Substitutions in a minibinder against a YlxR family protein

The target is a YlxR family protein from Bacillota.

Target sequence: MKHIPQRMCVACRKMYPQNELIRLVRDNKTGEIKFDCDKKLFGRGAYICKNIDCIRNAEKKRGIERHFKCAVPKELYKAAEELI

Starting minibinder: MVEKIIKEVDKKIKKIFKKDQKYLIKYVKKGEYTPFFVKIDFNDQVYDVIDEVLDKYPGLSKKDIKKVERFALRKFRKEWRKVKRKMKKALAQ

Computed backbone of the complex, before any changes:
Amino acid sequence: MKHIPQRMCVACRKMYPQNELIRLVRDNKTGEIKFDCDKKLFGRGAYICKNIDCIRNAEKKRGIERHFKCAVPKELYKAAEELI
Amino acid sequence: MVEKIIKEVDKKIKKIFKKDQKYLIKYVKKGEYTPFFVKIDFNDQVYDVIDEVLDKYPGLSKKDIKKVERFALRKFRKEWRKVKRKMKKALAQ
């Protein structure tokens, strides 16, 4: 069985195999937050479960904002919902 | 005070690299992961260590916070270099 690194979801704070999570990366130069589920972008990452309840809970509790310590547009959370 | 924090960060980063290194190198050798994938995973964990430790010390000056962050990222590069050499050796078999 393949070992898949586990990461913590910012919303539910439980550990999951990272292929079950959406990865977000903040660009250090622009501050722009991008989706990077394939792990092709180097930078500070944040992880959220690929399910609607975790994405909506993260929005309610500002989980992405707290992780990156910056403002996050509401459109980012809606875009995350479209990825599941 | 900052030296104590740096020692804590050093210890936690060493632990991160020792915990999964053998297993991840095994899967890189099998072609299941790229070395870049492994690098990103360790880098994400190092940032988690920085946040975890700095949250314990909310009164740190901006200068001391930057000193801790710079140390942690330098330590990451040092430990990653060791892992990269091990992966290169494993792939050369």

All structures and binding effects described here are computed predictions, not measurements.

The first candidate carries p.Gln45Asp in helix 2 of the binder, where the glutamine only grazes target Arg7. Predicted affinity is much higher than for the starting design. Asp45 forms a salt bridge with that arginine, which probably outweighs the packing lost by binder Tyr33 and Phe37. This becomes the best design so far, the base and point of comparison for new candidates.

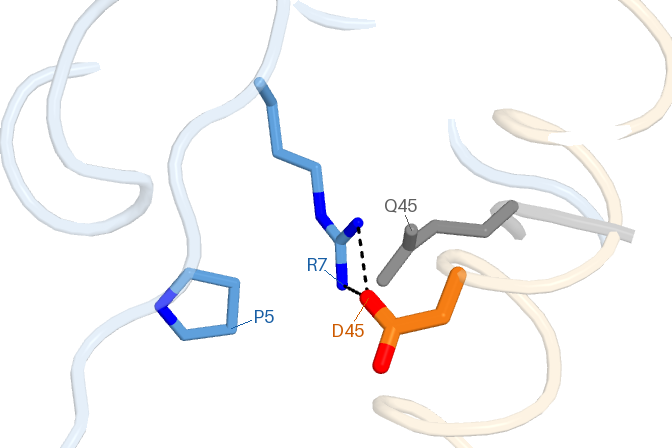
p.Gln45Asp beside target Pro5 and Arg7, with the old side chain gray, the new one orange and target residues blue. Each close-up shows one of several predicted models, with close polar atoms joined by dashes; a bond that most other predictions lack is treated as absent in the text.

In helix 1, p.Leu24Tyr replaces a leucine that now has no consistent target contact. Predicted binding is weaker. The tyrosine reaches target Pro5, but binder Tyr27 and Tyr33 lose contacts with the target's first two residues, so the added bulk may unsettle its neighbors.

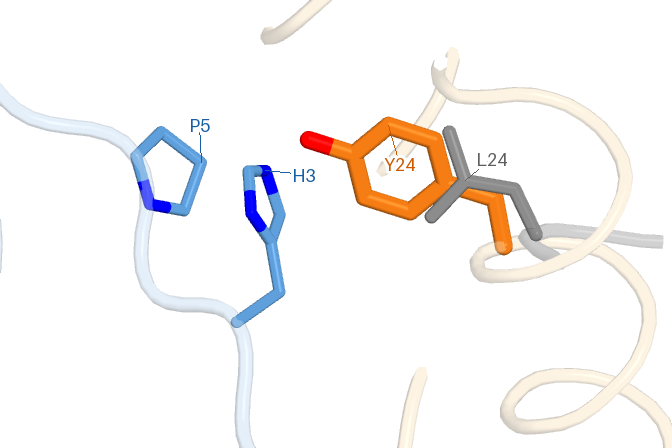
p.Leu24Tyr with target His3 and Pro5.

The substitution p.Lys39Leu changes a helix 2 lysine that rests against target Phe42. Its predicted effect is negative. Leucine still touches the ring, while binder Phe76 no longer does. A more hydrophobic side chain is apparently no automatic gain beside an aromatic partner.

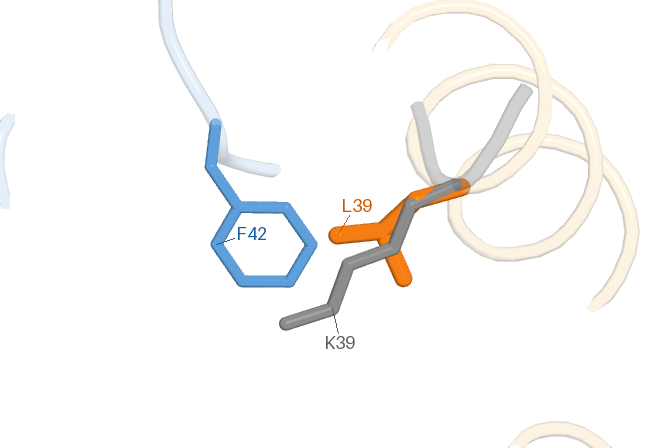
p.Lys39Leu beside target Phe42.

Binder Tyr47, in helix 2, lies against target Arg44, and the next candidate carries p.Tyr47Arg. Predicted affinity is far lower. No reliable bound structure emerges, but trading an aromatic ring for a positive charge beside an arginine plausibly turns packing into repulsion.

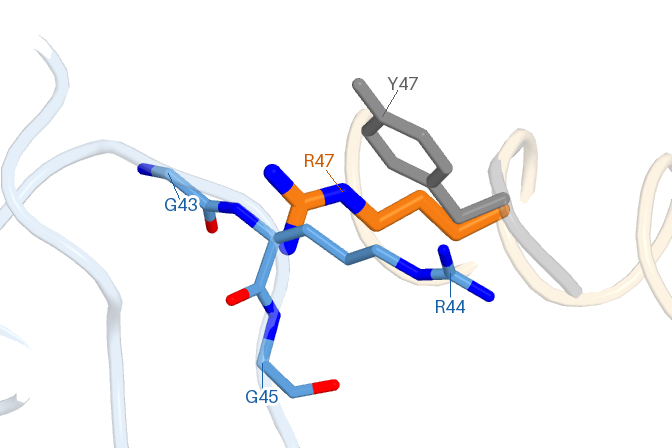
p.Tyr47Arg laid onto the earlier design's pose, with target Gly43, Arg44 and Gly45.

One helical turn earlier, p.Asn43Arg replaces an asparagine touching target Phe42. Predicted binding is much weaker. The binder cannot be placed with confidence, so it is only an inference that arginine is too long or too positive for this site.

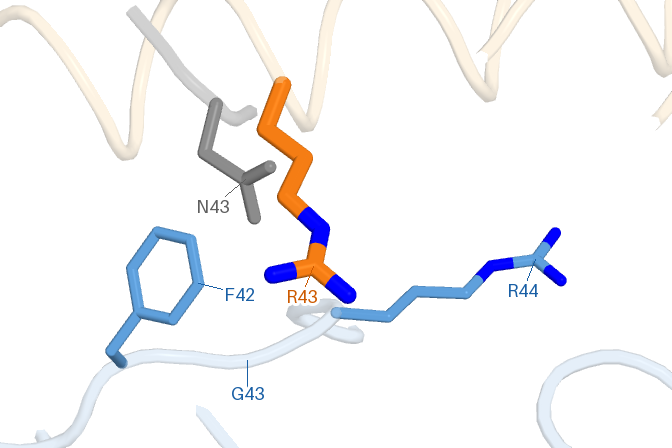
p.Asn43Arg with target Phe42, Gly43 and Arg44.

In helix 1, p.Tyr27Phe removes the hydroxyl from a tyrosine that packs against target Met1 and Lys2 and hydrogen-bonds to their backbone. The predicted effect is strongly negative. Phenylalanine contacts target Lys2 and His3 without those bonds, and binder Tyr33 loses target Lys2. The smaller side chain probably offers too little in return for the missing hydroxyl.

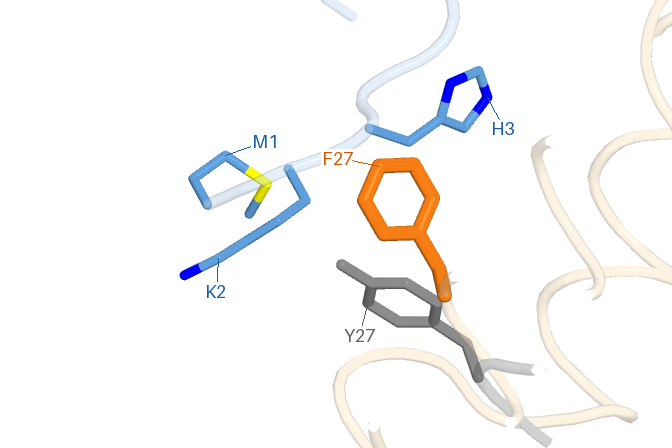
p.Tyr27Phe with target Met1, Lys2 and His3.

Next, p.Asp41Tyr alters a helix 2 aspartate that forms a salt bridge with target Lys39 and, through its backbone, a hydrogen bond with target Arg7. The result is much lower predicted affinity, with no dependable pose. Losing a charge pair and inserting a bulky ring could both contribute.

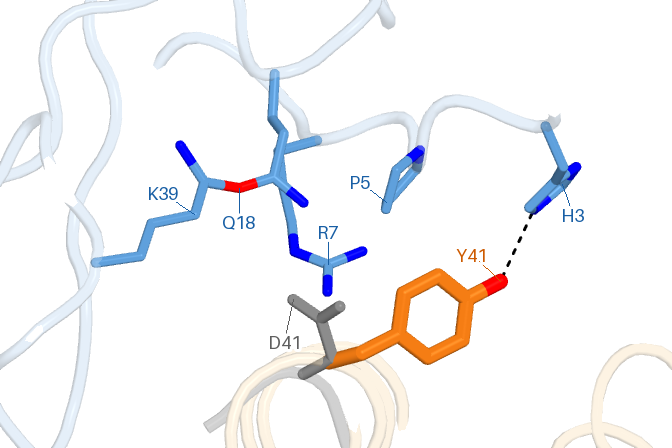
p.Asp41Tyr among target His3, Pro5, Arg7, Gln18 and Lys39.

The candidate p.Tyr23Trp enlarges a helix 1 ring that sits against target His3. Predicted binding is weaker. Tryptophan keeps that contact, but binder Tyr33 parts from target Lys2, suggesting that the larger ring disturbs the fit of the target's N-terminus.

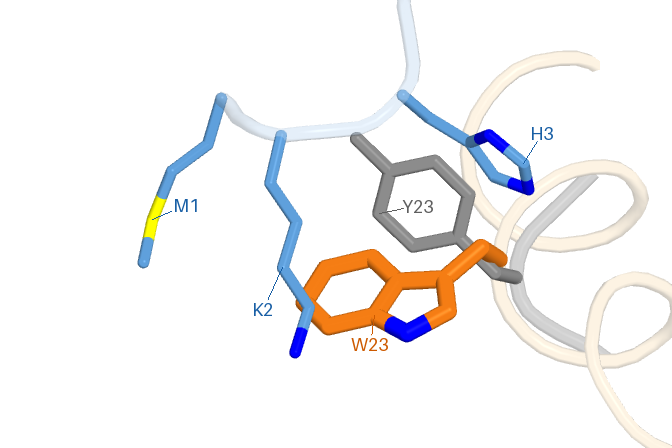
p.Tyr23Trp with target Met1, Lys2 and His3.

In the loop between helices 1 and 2, p.Tyr33Asp replaces a tyrosine that leans on target Lys2. Predicted affinity is far lower. The binder adopts a different pose, in which Asp33 pairs with target Lys69. The ring may help hold the original arrangement, something a new salt bridge does not replace.

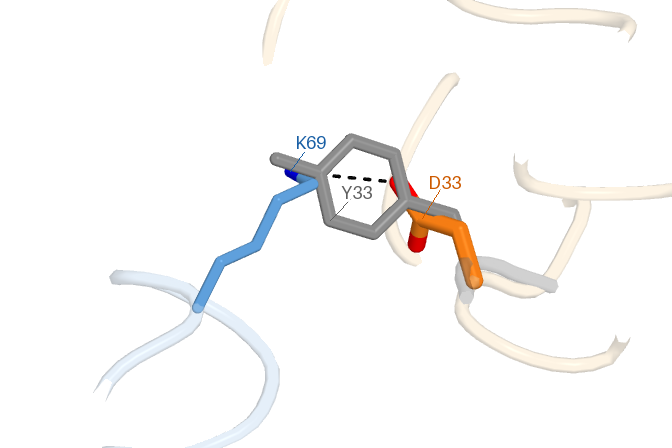
p.Tyr33Asp with target Lys69, the old binder laid onto the new pose.

With p.Asn43Tyr, an aromatic ring takes the place of the binder asparagine beside target Phe42. The predicted effect is negative. Tyrosine spreads across target Phe42, Gly43 and Arg44, and binder Phe37 and Asp41 gain contacts, but binder Tyr27, Tyr33 and Phe76 give some up. Making room for the ring seems to cost more than it returns.

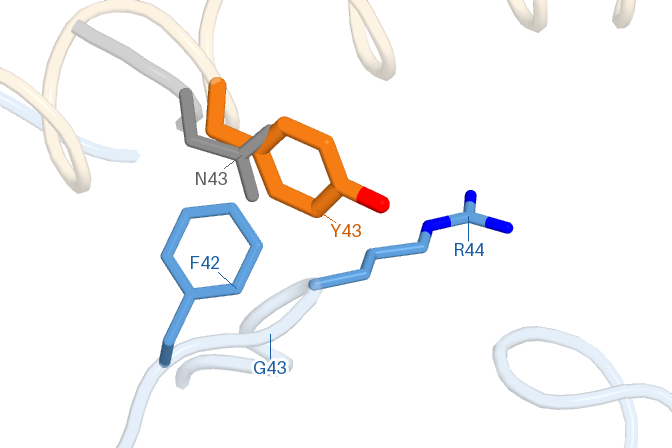
p.Asn43Tyr with target Phe42, Gly43 and Arg44.

The substitution p.Tyr27Trp revisits the binder tyrosine bonded to the backbone of target Met1 and Lys2. Predicted affinity is essentially unchanged, and tyrosine stays. Tryptophan lacks those bonds but covers target Met1, Lys2 and His3, while binder Tyr33 trades target Lys2 for a hydrogen bond to target Lys39. Broader packing may compensate here in a way phenylalanine cannot.

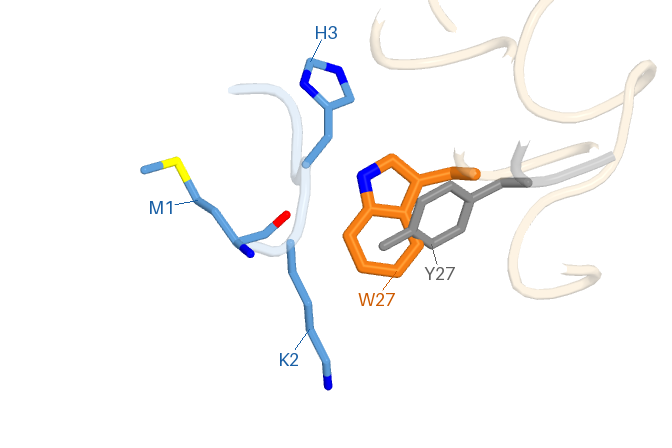
p.Tyr27Trp with target Met1, Lys2 and His3.

Another candidate, p.Asn43Ile, puts a branched hydrophobic residue where asparagine meets target Phe42. Predicted binding is far weaker. Isoleucine keeps the contact, and binder Asp41 even gains a hydrogen bond to target Gln18, so the contacts do not explain the drop. Together, the three replacements suggest a preference for asparagine's compact, polar side chain.

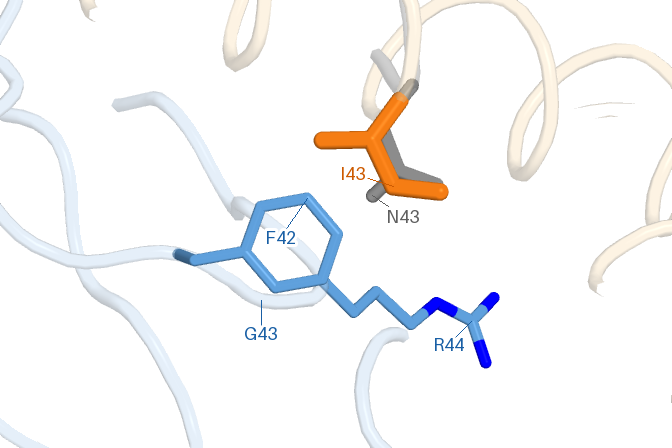
p.Asn43Ile with target Phe42, Gly43 and Arg44.

In helix 2, p.Phe37Glu replaces a phenylalanine packed against target Lys39. Predicted affinity is higher. Glutamate touches the same lysine and adds no new contact, so the gain may come from general attraction to a basic surface. The best design so far now carries p.Phe37Glu/p.Gln45Asp.

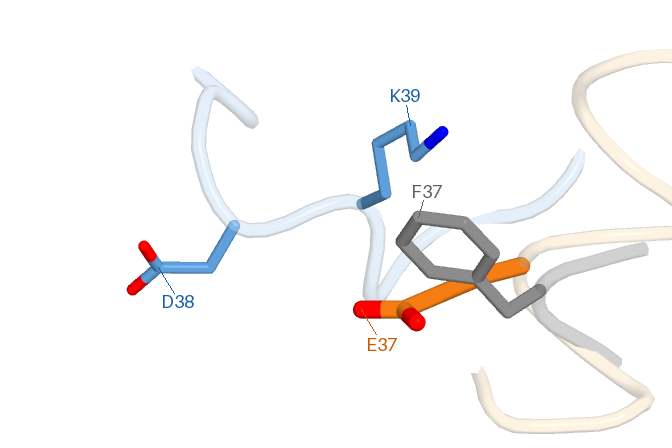
p.Phe37Glu with target Asp38 and Lys39.

The substitution p.Asp44Asn neutralizes a helix 2 aspartate that forms a salt bridge with target Arg23 and hydrogen-bonds to the target's Tyr47 and Gly45 backbone. The predicted effect is strongly negative, and the bound arrangement becomes uncertain. Because asparagine is nearly the same size, the carboxylate's charge and hydrogen-bond acceptors are probably what matter.

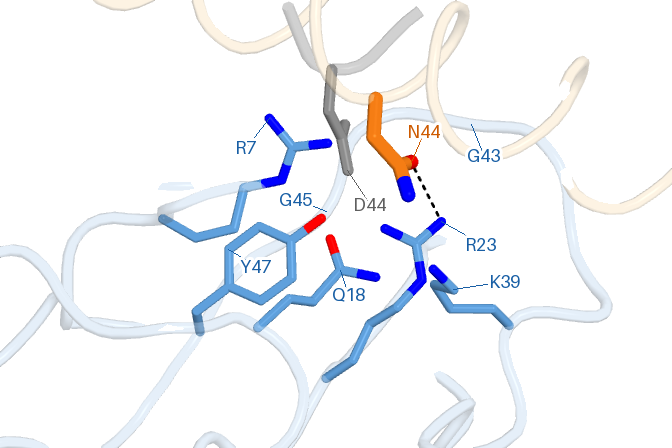
p.Asp44Asn among target residues including Arg7, Arg23, Gly45 and Tyr47.

With p.Lys39Arg, the binder lysine against target Phe42 becomes another basic residue. Predicted binding is weaker. Arginine retains the packing, leaving no clear explanation in the contacts, though positive charge alone appears insufficient.

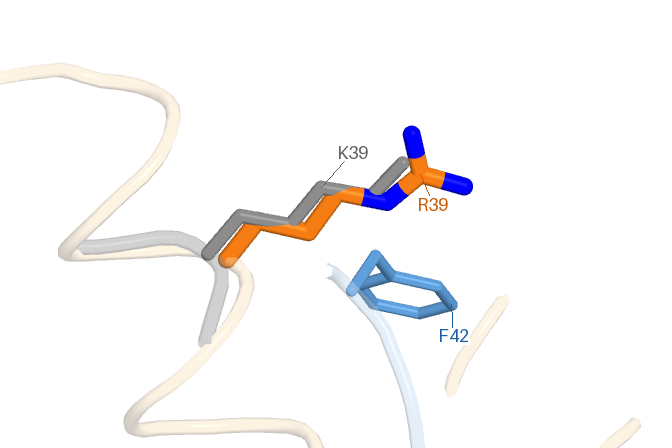
p.Lys39Arg beside target Phe42.

Its neighbor, binder Ile40, touches target Lys39 and Phe42 and is changed by p.Ile40Lys. This candidate has much lower predicted affinity. The new lysine hydrogen-bonds to the backbone of target Lys39 and lies along target Lys40, Leu41 and Phe42, while contacts elsewhere are reshuffled. Its charge sits close to target Arg23, and that repulsion likely dominates.

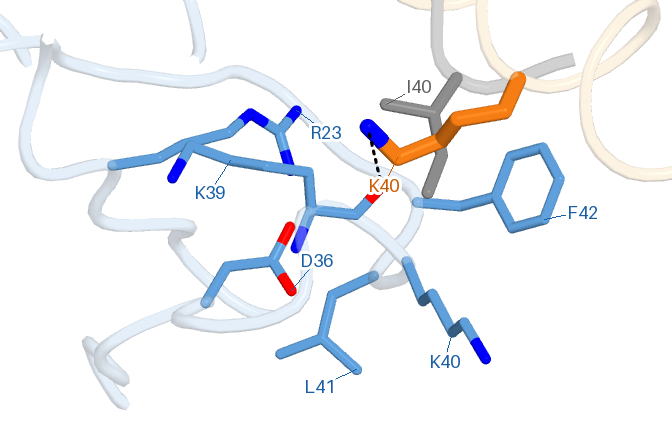
p.Ile40Lys with target Arg23, Asp36 and Lys39 through Phe42.

The candidate p.Lys39Ile swaps the binder lysine on target Phe42 for a branched side chain. The predicted effect is negative. Like leucine, isoleucine keeps its own contact with the ring while binder Phe76 loses it. That loss cannot account for the arginine result, so the preference for lysine remains unexplained.

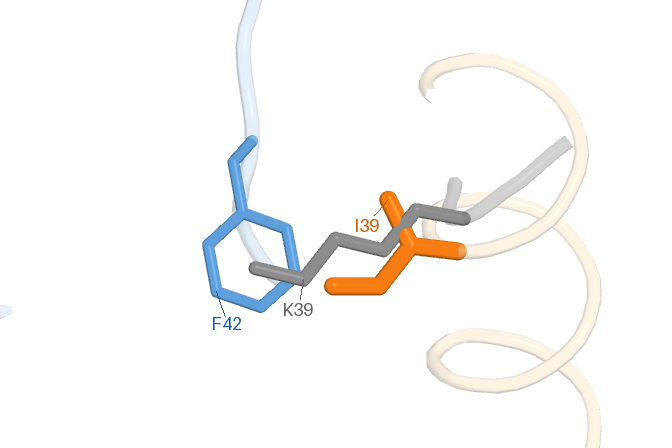
p.Lys39Ile beside target Phe42.

In helix 1, p.Asp20Asn neutralizes an aspartate with no persistent target contact. Predicted binding is stronger, and the substitution is kept. Asn20 also stays clear of the target, but binder Glu32 gains a backbone-to-backbone hydrogen bond with target His3, and binder Tyr33 settles against target His3 and Pro5. Binder Tyr27 loses its bond to target Met1, and binder Asp48 its salt bridge to target Arg7. The benefit is probably indirect, perhaps through repositioning of the binder's loop.

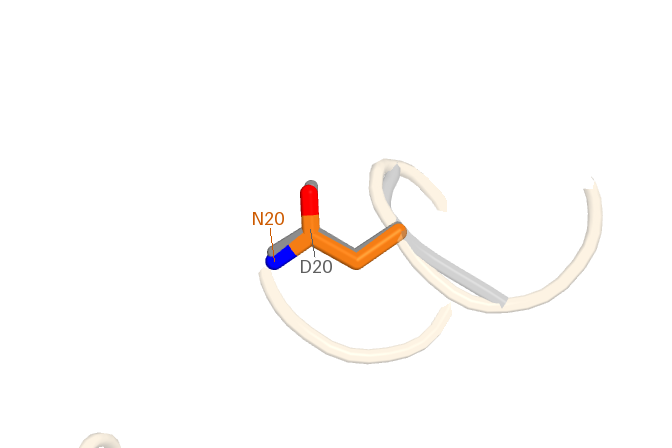
p.Asp20Asn with the old binder laid onto the new pose and no target residue near enough to draw.

The best design overall carries p.Asp20Asn/p.Phe37Glu/p.Gln45Asp. Its predicted affinity is much higher than that of the starting design, and its interface is modelled with confidence.

Final sequence: MVEKIIKEVDKKIKKIFKKNQKYLIKYVKKGEYTPFEVKIDFNDDVYDVIDEVLDKYPGLSKKDIKKVERFALRKFRKEWRKVKRKMKKALAQ

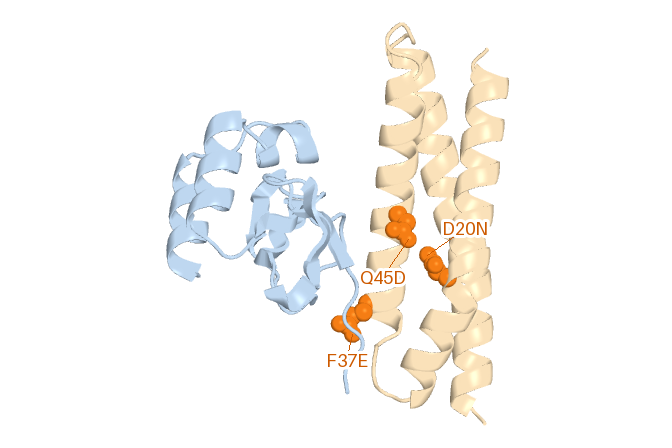
The final complex, with the target pale blue, the binder pale orange and side chains that differ from the start as orange spheres.

The predictions favor a binder that presents an acidic helix to this target's basic surface. In the final model, binder Asp41, Asp44 and Asp45 surround target Arg7, Asp41 also pairs with target Lys39, and Glu37 reaches target Lys2. Binder Asp48 and Asp51 engage target Arg44, with Asp51 also meeting target Lys69. At binder position 44, even the closely related amide is strongly disfavored.

Alongside these charges, the predictions favor closely fitted packing. Binder Phe36, Lys39, Ile40, Asn43 and Phe76 gather around target Phe42, with lysine at 39 and asparagine at 43 preferred over every alternative tried. Binder Tyr47 supplies a ring for target Arg44, while binder Tyr23, Tyr27 and Tyr33 hold the target's N-terminal segment. Tryptophan is tolerated at binder position 27, and neutral asparagine is preferred to aspartate at 20, outside the interface.

The changes to avoid are positive charges at binder positions 40, 43 and 47, larger rings at 23, 24, 41 and 43, and phenylalanine at 27. Acid is not favored everywhere either: it suits positions 37 and 45 on helix 2, but not position 33 in the loop.